# A nanobody for an iron-sulfur cluster assembly accessory protein

The target is an iron-sulfur cluster assembly accessory protein, or possibly one domain of it, from the cyanobacterial family Spirulinaceae.

Target sequence: MVVLSTTAAREIRRLQSLRGQADSVLRLRVASGGCAAWHYVLEWVAAAAPDDCIYLSEGMQIVVDPGSDRHIQALRLDYAEDLMGGGFRFENPQATTTCSCGNSFSR

Its site includes R13 and Q16 on a helix, strand residues V25, I54, Y55, L56, M60 and Q61, and loop residues such as A22, D23, A47 and G59. The binder is a 116-residue nanobody, numbered sequentially rather than by an antibody scheme.

Starting nanobody: QVQLQESGGGLVQPGGSLRLSCAASGDISSIKLEGWYRQSPGKQRELVATISSKGYPSHVYSVKGRFTISRENAKNAWYLQMNSLKPEDTGVYYCHAVFYDYRESWGQGTQVTVSS

Predicted complex (target, then binder):
């Protein structure tokens, strides 16, 4: 299950508009590495792959490959702005540790 | 404004088939993503399938191989073909649209009952 906060959805829509990706689908992927065992990757793709898990939150379709999906069964994506700019925050109940940047985790 | 109306629900035995239809009226050119949700008694509404304005379908895992979403541009309609129905597919099925400005529109729902 992948859920977007209102602020995360707004930022994703803004980035999608800036990049001219109005018909694209948001992919959330988990890749090895970063400051912990795994890190999150957001990217736009033309369509879901046949085996993707699909989610829809805040009018945004989100697709996740099966390998990534097992790491993020109850993920909530948030976005926070501060004086240094903004960043996405990944709230993952399956993570036992999260790097200070918020984009890497271990289980 | 876009108005959505479902049809095709009903009572069916396990293993049976139904075809749901969603008819859209109004400015459908503003629709980015078309879809179907379902809600079982006492549960939250859950996504079943989507199809984009360019015709790319997607299905949730629990219905893959059994349900197929499709669209018919000439009739301003999209469909959910439901095969190999199971009791757990019982619920109210809603057609759903997401616009390019990310507003959403919902139908009123059609009951699907799969009873052994």
């Amino acid at each position: 299950m992948v859920v977007l906060s209102t602020t995360a959805a707004r930022e994703i829509r803004r980035l999608q508009s800036l990049r001219g990706q109005a018909d694209s689908v948001l992919r959330l992927r988990v890749a090895s590495g970063g400051c912990a065992a795994w890190h999150y990757v957001l990217e736009w793709v033309a369509a879901a792959a046949p085996d993707d898990c699909i989610y829809l939150s805040e009018g945004m379709q989100i697709v996740v490959d099966p390998g990534s999906d097992r790491h993020i069964q109850a993920l909530r994506l948030d976005y926070a702005e501060d004086l240094m700019g903004g960043g996405f925050r990944f709230e993952n109940p399956q993570a036992t540790t999260t790097c200070s940047c918020g984009n890497s985790f271990s289980r | 404004q876009v108005q959505l109306q479902e049809s095709g629900g009903g009572l069916v035995q396990p293993g049976g088939s139904l075809r749901l239809s969603c008819a859209a009226s109004g400015d459908i050119s503003s629709i980015k993503l078309e879809g179907w949700y379902r809600q079982s008694p006492g549960k939250q509404r859950e996504l079943v399938a989507t199809i984009s304005s360019k015709g790319y379908p997607s299905h949730v895992y629990s219905v893959k191989g059994r349900f197929t979403i499709s669209r018919e541009n000439a009739k301003n309609a999209w469909y959910l073909q439901m095969n190999s129905l199971k009791p757990e597919d019982t619920g109210v099925y809603y057609c759903h649209a997401v616009f390019y400005d990310y507003r959403e529109s919902w139908g009123q729902g059609t009951q699907v009952t799969v009873s052994s």

All the structures and binding outcomes here are computed predictions, and none comes from an assay. Each candidate mutates the incumbent, the best design so far, and is compared with it.

## CDR2 and the target's strands

The first candidate is S58->A, in CDR2. The starting nanobody has no reliable modelled position on the target, so the serine has no contacts to describe. The complex with this variant is predicted to be tighter, and it becomes the incumbent. A58 packs against target I54, and shedding a polar hydroxyl probably suits that hydrophobic neighbour.

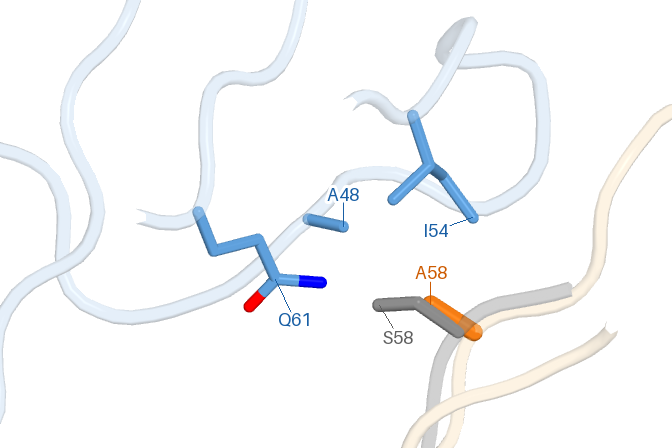
S58->A near target A48, I54 and Q61, with the old side chain gray, the new one orange and target residues blue. Only one of the repeated predictions is pictured each time, with dashes for its possible hydrogen bonds; some don't hold up in repeat predictions, and the text doesn't count them.

T50->M replaces a CDR2 threonine that hydrogen-bonds to target Q61. With this mutation built in, the target is expected to find the nanobody a far looser partner. No dependable pose remains. Methionine is longer and has no hydroxyl, so it may both crowd the spot and forfeit the bond.

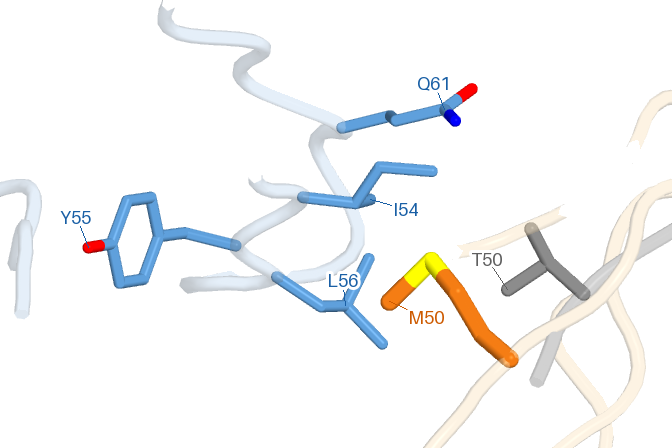
T50->M with target I54, Y55, L56 and Q61.

A58->M lengthens the side chain resting on target I54. This variant seems, by prediction, to bind far less strongly than the incumbent, and its placement becomes uncertain. Methionine is also hydrophobic, so the likely trouble is lack of room.

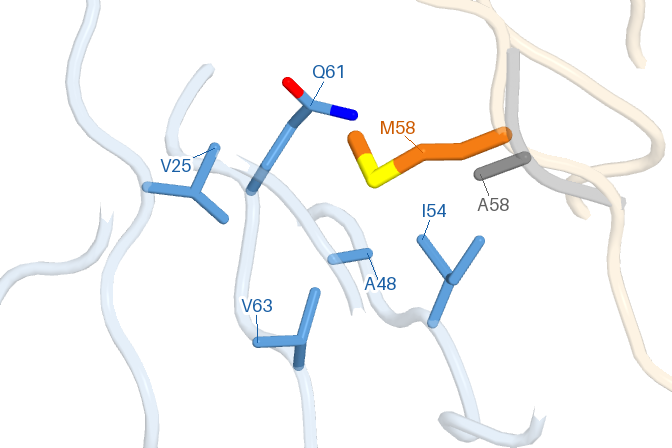
A58->M among target V25, A48, I54, Q61 and V63.

## CDR3, the helix and the D23 loop

Y100->D + Y102->F changes two CDR3 tyrosines. Y100 lies against target A22 and hydrogen-bonds to D23, while Y102 lies against target R13 and M60 and hydrogen-bonds to Q16. The predicted complex is much weaker, with no settled pose. An aspartate could repel target D23, and phenylalanine cannot make the bond to Q16, but the two effects cannot be separated.

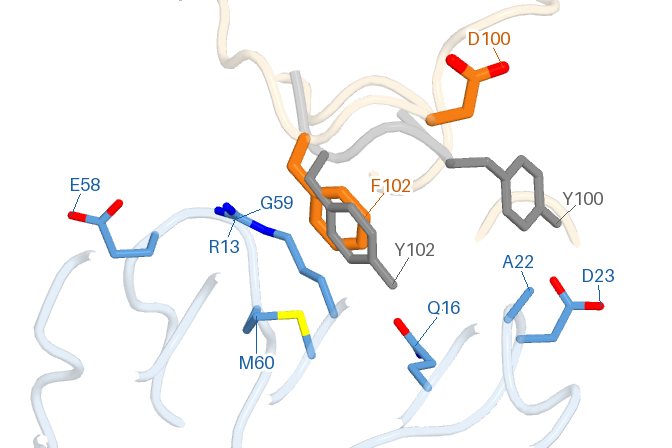
Y100->D + Y102->F with target R13, Q16, A22, D23, E58, G59 and M60.

Y102->L changes only the tyrosine touching target R13, Q16 and M60. The target is predicted to hold this partner far more loosely, and the docking is no longer reliable. Leucine keeps the hydrophobic character but probably lacks the reach and flat face of a ring.

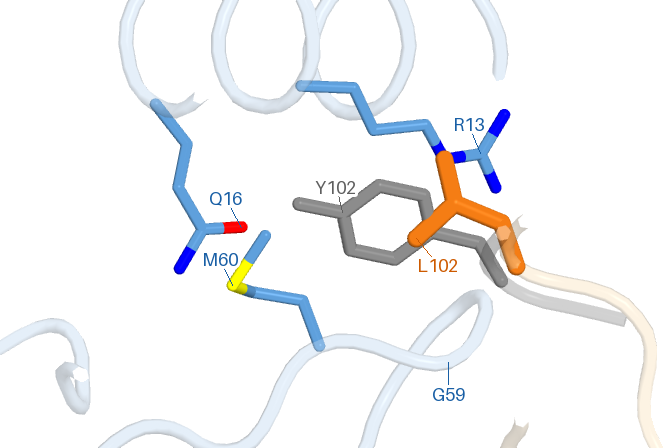
Y102->L laid onto the earlier design's pose, with target R13, Q16, G59 and M60.

Y102->R offers the same three target residues a long, positive side chain. Modelled binding appears far weaker than the incumbent's, without a convincing pose. Arginine gives up the aromatic ring and may also be repelled by target R13.

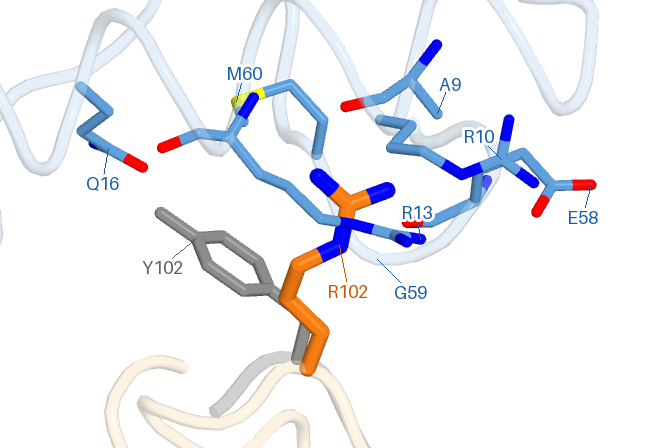
Y102->R laid onto the earlier design's pose, with target A9, R10, R13, Q16, E58, G59 and M60.

K32->A + Y102->D trims a CDR1 lysine that grazes target Q16 and A22, and puts an acid in place of the tyrosine beside target R13. The computed complex is much less tight and has no clear arrangement. Losing the ring could be enough to explain this, though the lysine's share is unknown.

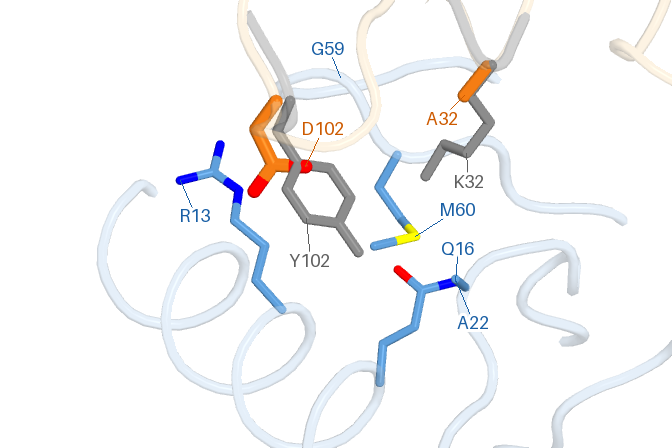
K32->A + Y102->D laid onto the earlier design's pose, with target R13, Q16, A22, G59 and M60.

Y102->E puts a longer acid where the tyrosine meets target R13, Q16 and M60, this time with K32 intact. The target is expected to find it a much looser partner, and no trustworthy pose emerges. Any attraction to R13 apparently cannot replace the ring's packing.

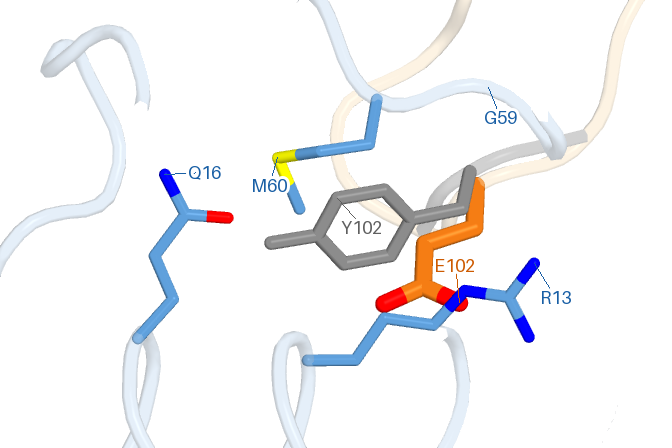
Y102->E laid onto the earlier design's pose, with target R13, Q16, G59 and M60.

E34->Q + Y102->W neutralizes a CDR1 residue with no lasting target contact and enlarges the ring on target R13 and M60. This variant is predicted to bind more strongly, and both mutations pass into the new incumbent. Q34 still makes no consistent contact, while W102 spreads across target R13, Q16, G59 and M60, packing against Q16 where tyrosine made a hydrogen bond. Elsewhere, binder L33 gains packing with target L56, and target D23 trades a salt bridge with binder K54 for a hydrogen bond with binder S53. The broader ring is a plausible cause, but this pair alone cannot assign the credit.

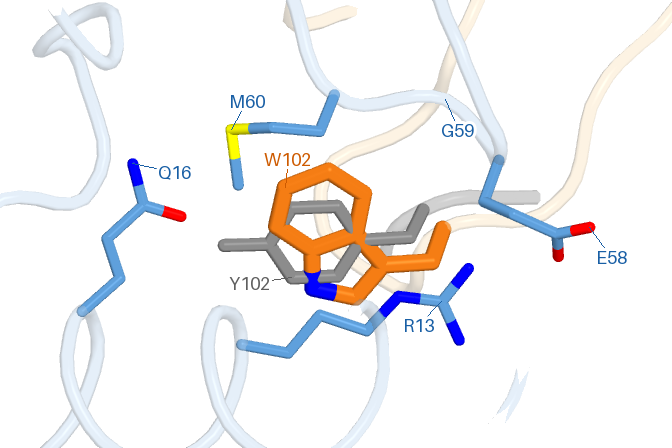
Y102->W with target R13, Q16, E58, G59 and M60.

S53->N alters the CDR2 serine that now hydrogen-bonds to target D23. The modelled complex is about as tight as before, so the incumbent stays. N53 finds no regular partner, while binder L47 picks up packing on target L56. Either the serine's bond is worth little or the new packing offsets its loss.

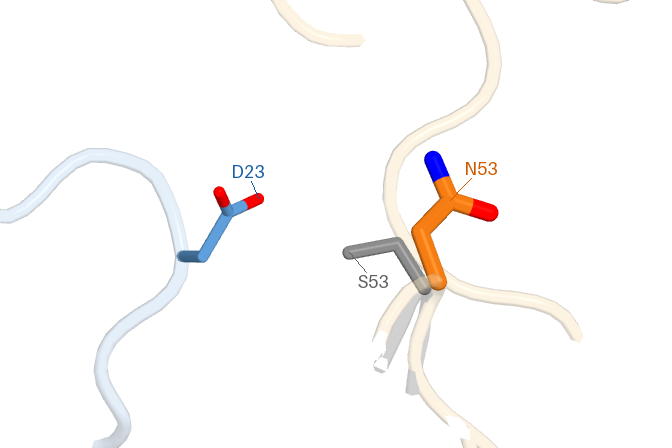
S53->N with target D23.

Y100->L replaces the tyrosine that now both packs against and hydrogen-bonds to target D23. The prediction is a far looser partner with no well-defined position. Leucine has neither ring nor hydroxyl, and probably makes a poor neighbour for a charged aspartate.

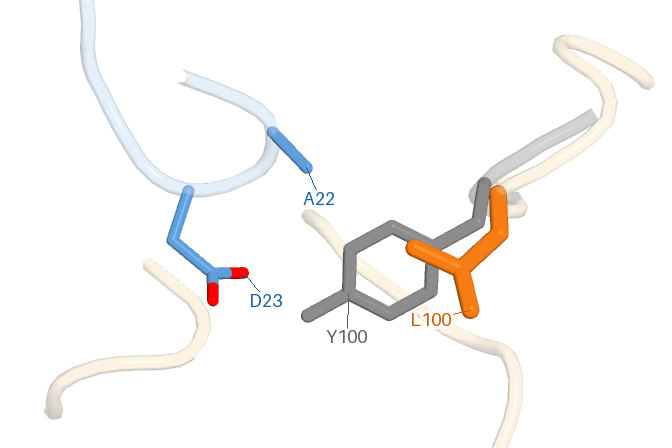
Y100->L laid onto the earlier design's pose, with target A22 and D23.

## Around the target's A47, I54 and L56

A58->I sets a branched side chain where alanine meets target I54. Computed binding looks far weaker than the incumbent's, and the pose becomes doubtful. As with methionine, the likely explanation is too much bulk for a snug space.

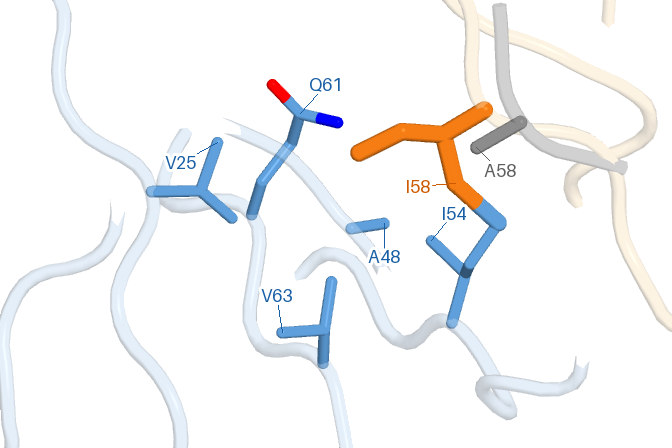
A58->I among target V25, A48, I54, Q61 and V63.

Y56->E + Y100->P removes a CDR2 ring lying on target A47 and the CDR3 ring bonded to target D23. The complex is predicted to be much less tight, with no reliable geometry. Glutamate is a poor match for alanine's methyl group, and proline may distort CDR3 as well as losing the bond. Either could be responsible.

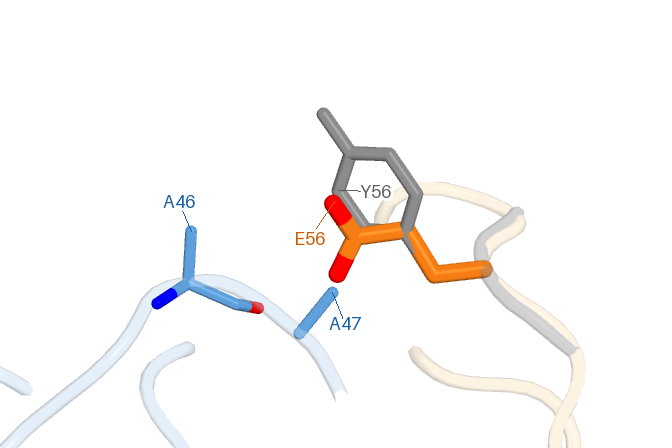
Y56->E laid onto the earlier design's pose, with target A46 and A47.

L33->T + Y56->L changes the CDR1 leucine packed against target L56 and Q61, along with the tyrosine on target A47. The target is expected to grip this variant far more loosely, and the nanobody has no assured placement. Both replacements offer less hydrophobic surface, which may be the problem, but neither is tested alone.

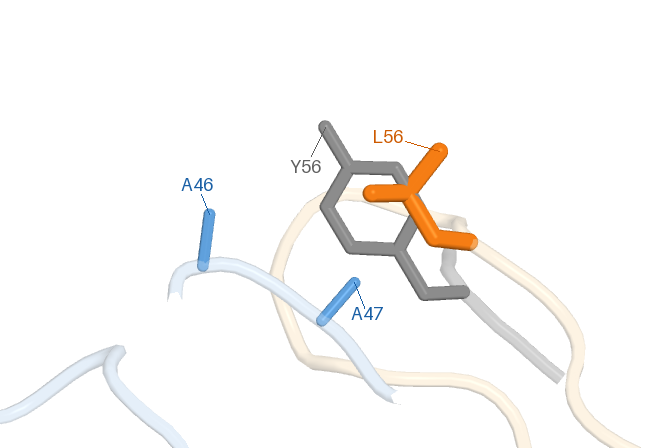
Y56->L with target A46 and A47.

S52->T adds a methyl group to a CDR2 serine that has no persistent target contact. This variant appears to bind more strongly in the prediction and becomes the incumbent. T52 just brushes target V25, while binder L33 loses its packing with target Q61. So light a touch does not readily explain the gain, though a branched side chain might steady the loop.

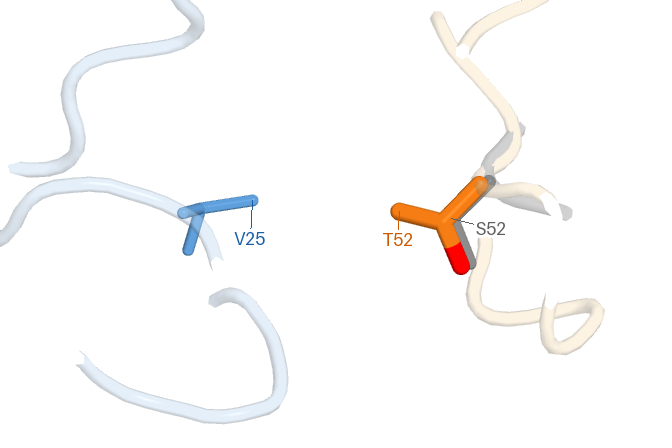
S52->T with target V25.

## CDR3 at the target's G59

W102->Y restores tyrosine where tryptophan covers target R13, Q16, G59 and M60, leaving Q34 and T52 in place. The predicted complex is less tight than the incumbent's. Tyrosine packs against target R13 and M60 and recovers its hydrogen bond to Q16, but misses G59, while binder L33 regains target Q61. This single change isolates a benefit from tryptophan, suggesting that broad coverage is worth more here than the hydrogen bond.

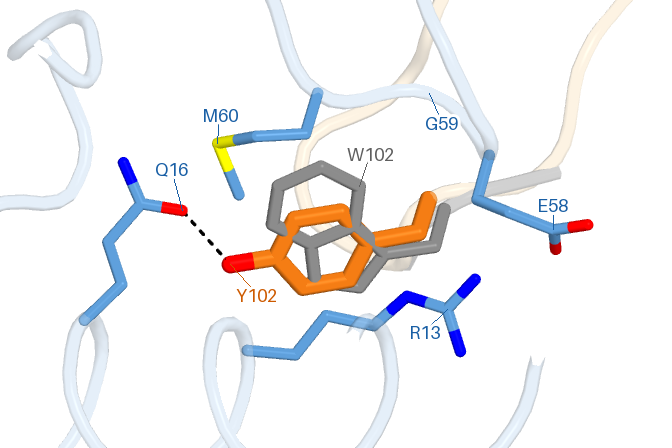
W102->Y with target R13, Q16, E58, G59 and M60.

V98->L lengthens a CDR3 valine packed against target G59. The target is predicted to find this a far looser partner. L98 still touches G59, and binder L33 gains target Q61, but binder K32 loses its hydrogen bond to target Q16, binder L47 leaves target Y55, and W102 leaves G59. Glycine allows a close approach to the backbone, and the larger leucine may wedge the surfaces apart.

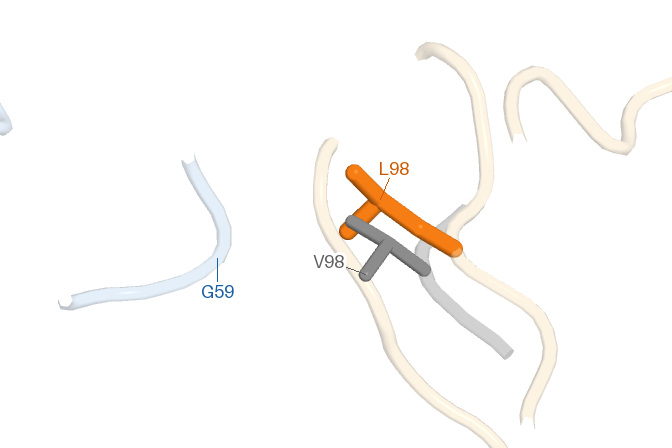
V98->L with target G59.

## What this target wants

The best design overall carries E34->Q + S52->T + S58->A + Y102->W. It is predicted to bind far better than the start, with moderate confidence in the modelled interface.

Final nanobody: QVQLQESGGGLVQPGGSLRLSCAASGDISSIKLQGWYRQSPGKQRELVATITSKGYPAHVYSVKGRFTISRENAKNAWYLQMNSLKPEDTGVYYCHAVFYDWRESWGQGTQVTVSS

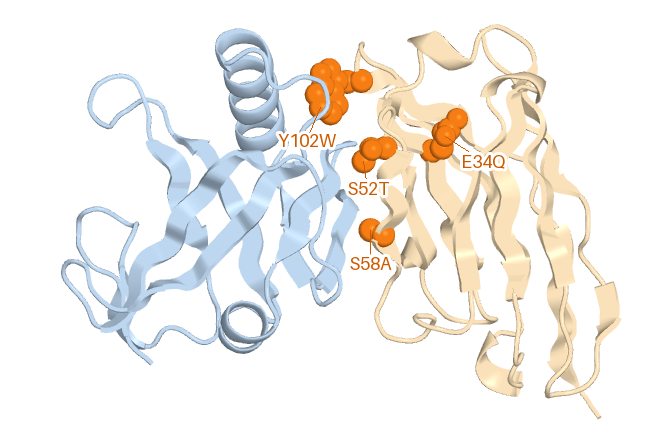
The whole final complex, with the target pale blue, the binder pale orange and the side chains that differ from the start as orange spheres.

The predictions favor a large aromatic at binder position 102, preferably tryptophan, spanning target R13, Q16, G59 and M60. They also favor tyrosine at binder 100 against target A22 and D23, and threonine at binder 50 to hydrogen-bond with target Q61. Close-fitting spots appear to need compact, nonpolar side chains: alanine at binder 58 against target I54, and valine at binder 98 against target G59.

In the model, binder L33 and framework Y37 cover target L56, framework L47 and V60 cover target I54, and binder Y56 rests on target A47. Binder K32 hydrogen-bonds to target Q16, and framework K64 to the backbone of target P50 and D52. These contacts seem worth keeping, though none is tested alone. Threonine is preferred to serine at binder 52, position 53 tolerates asparagine, and the contribution of Q34 is unresolved.

The changes to avoid, on these predictions, are extra bulk at binder positions 50, 58 and 98, an aliphatic or charged side chain at 102, and loss of the tyrosine at 100.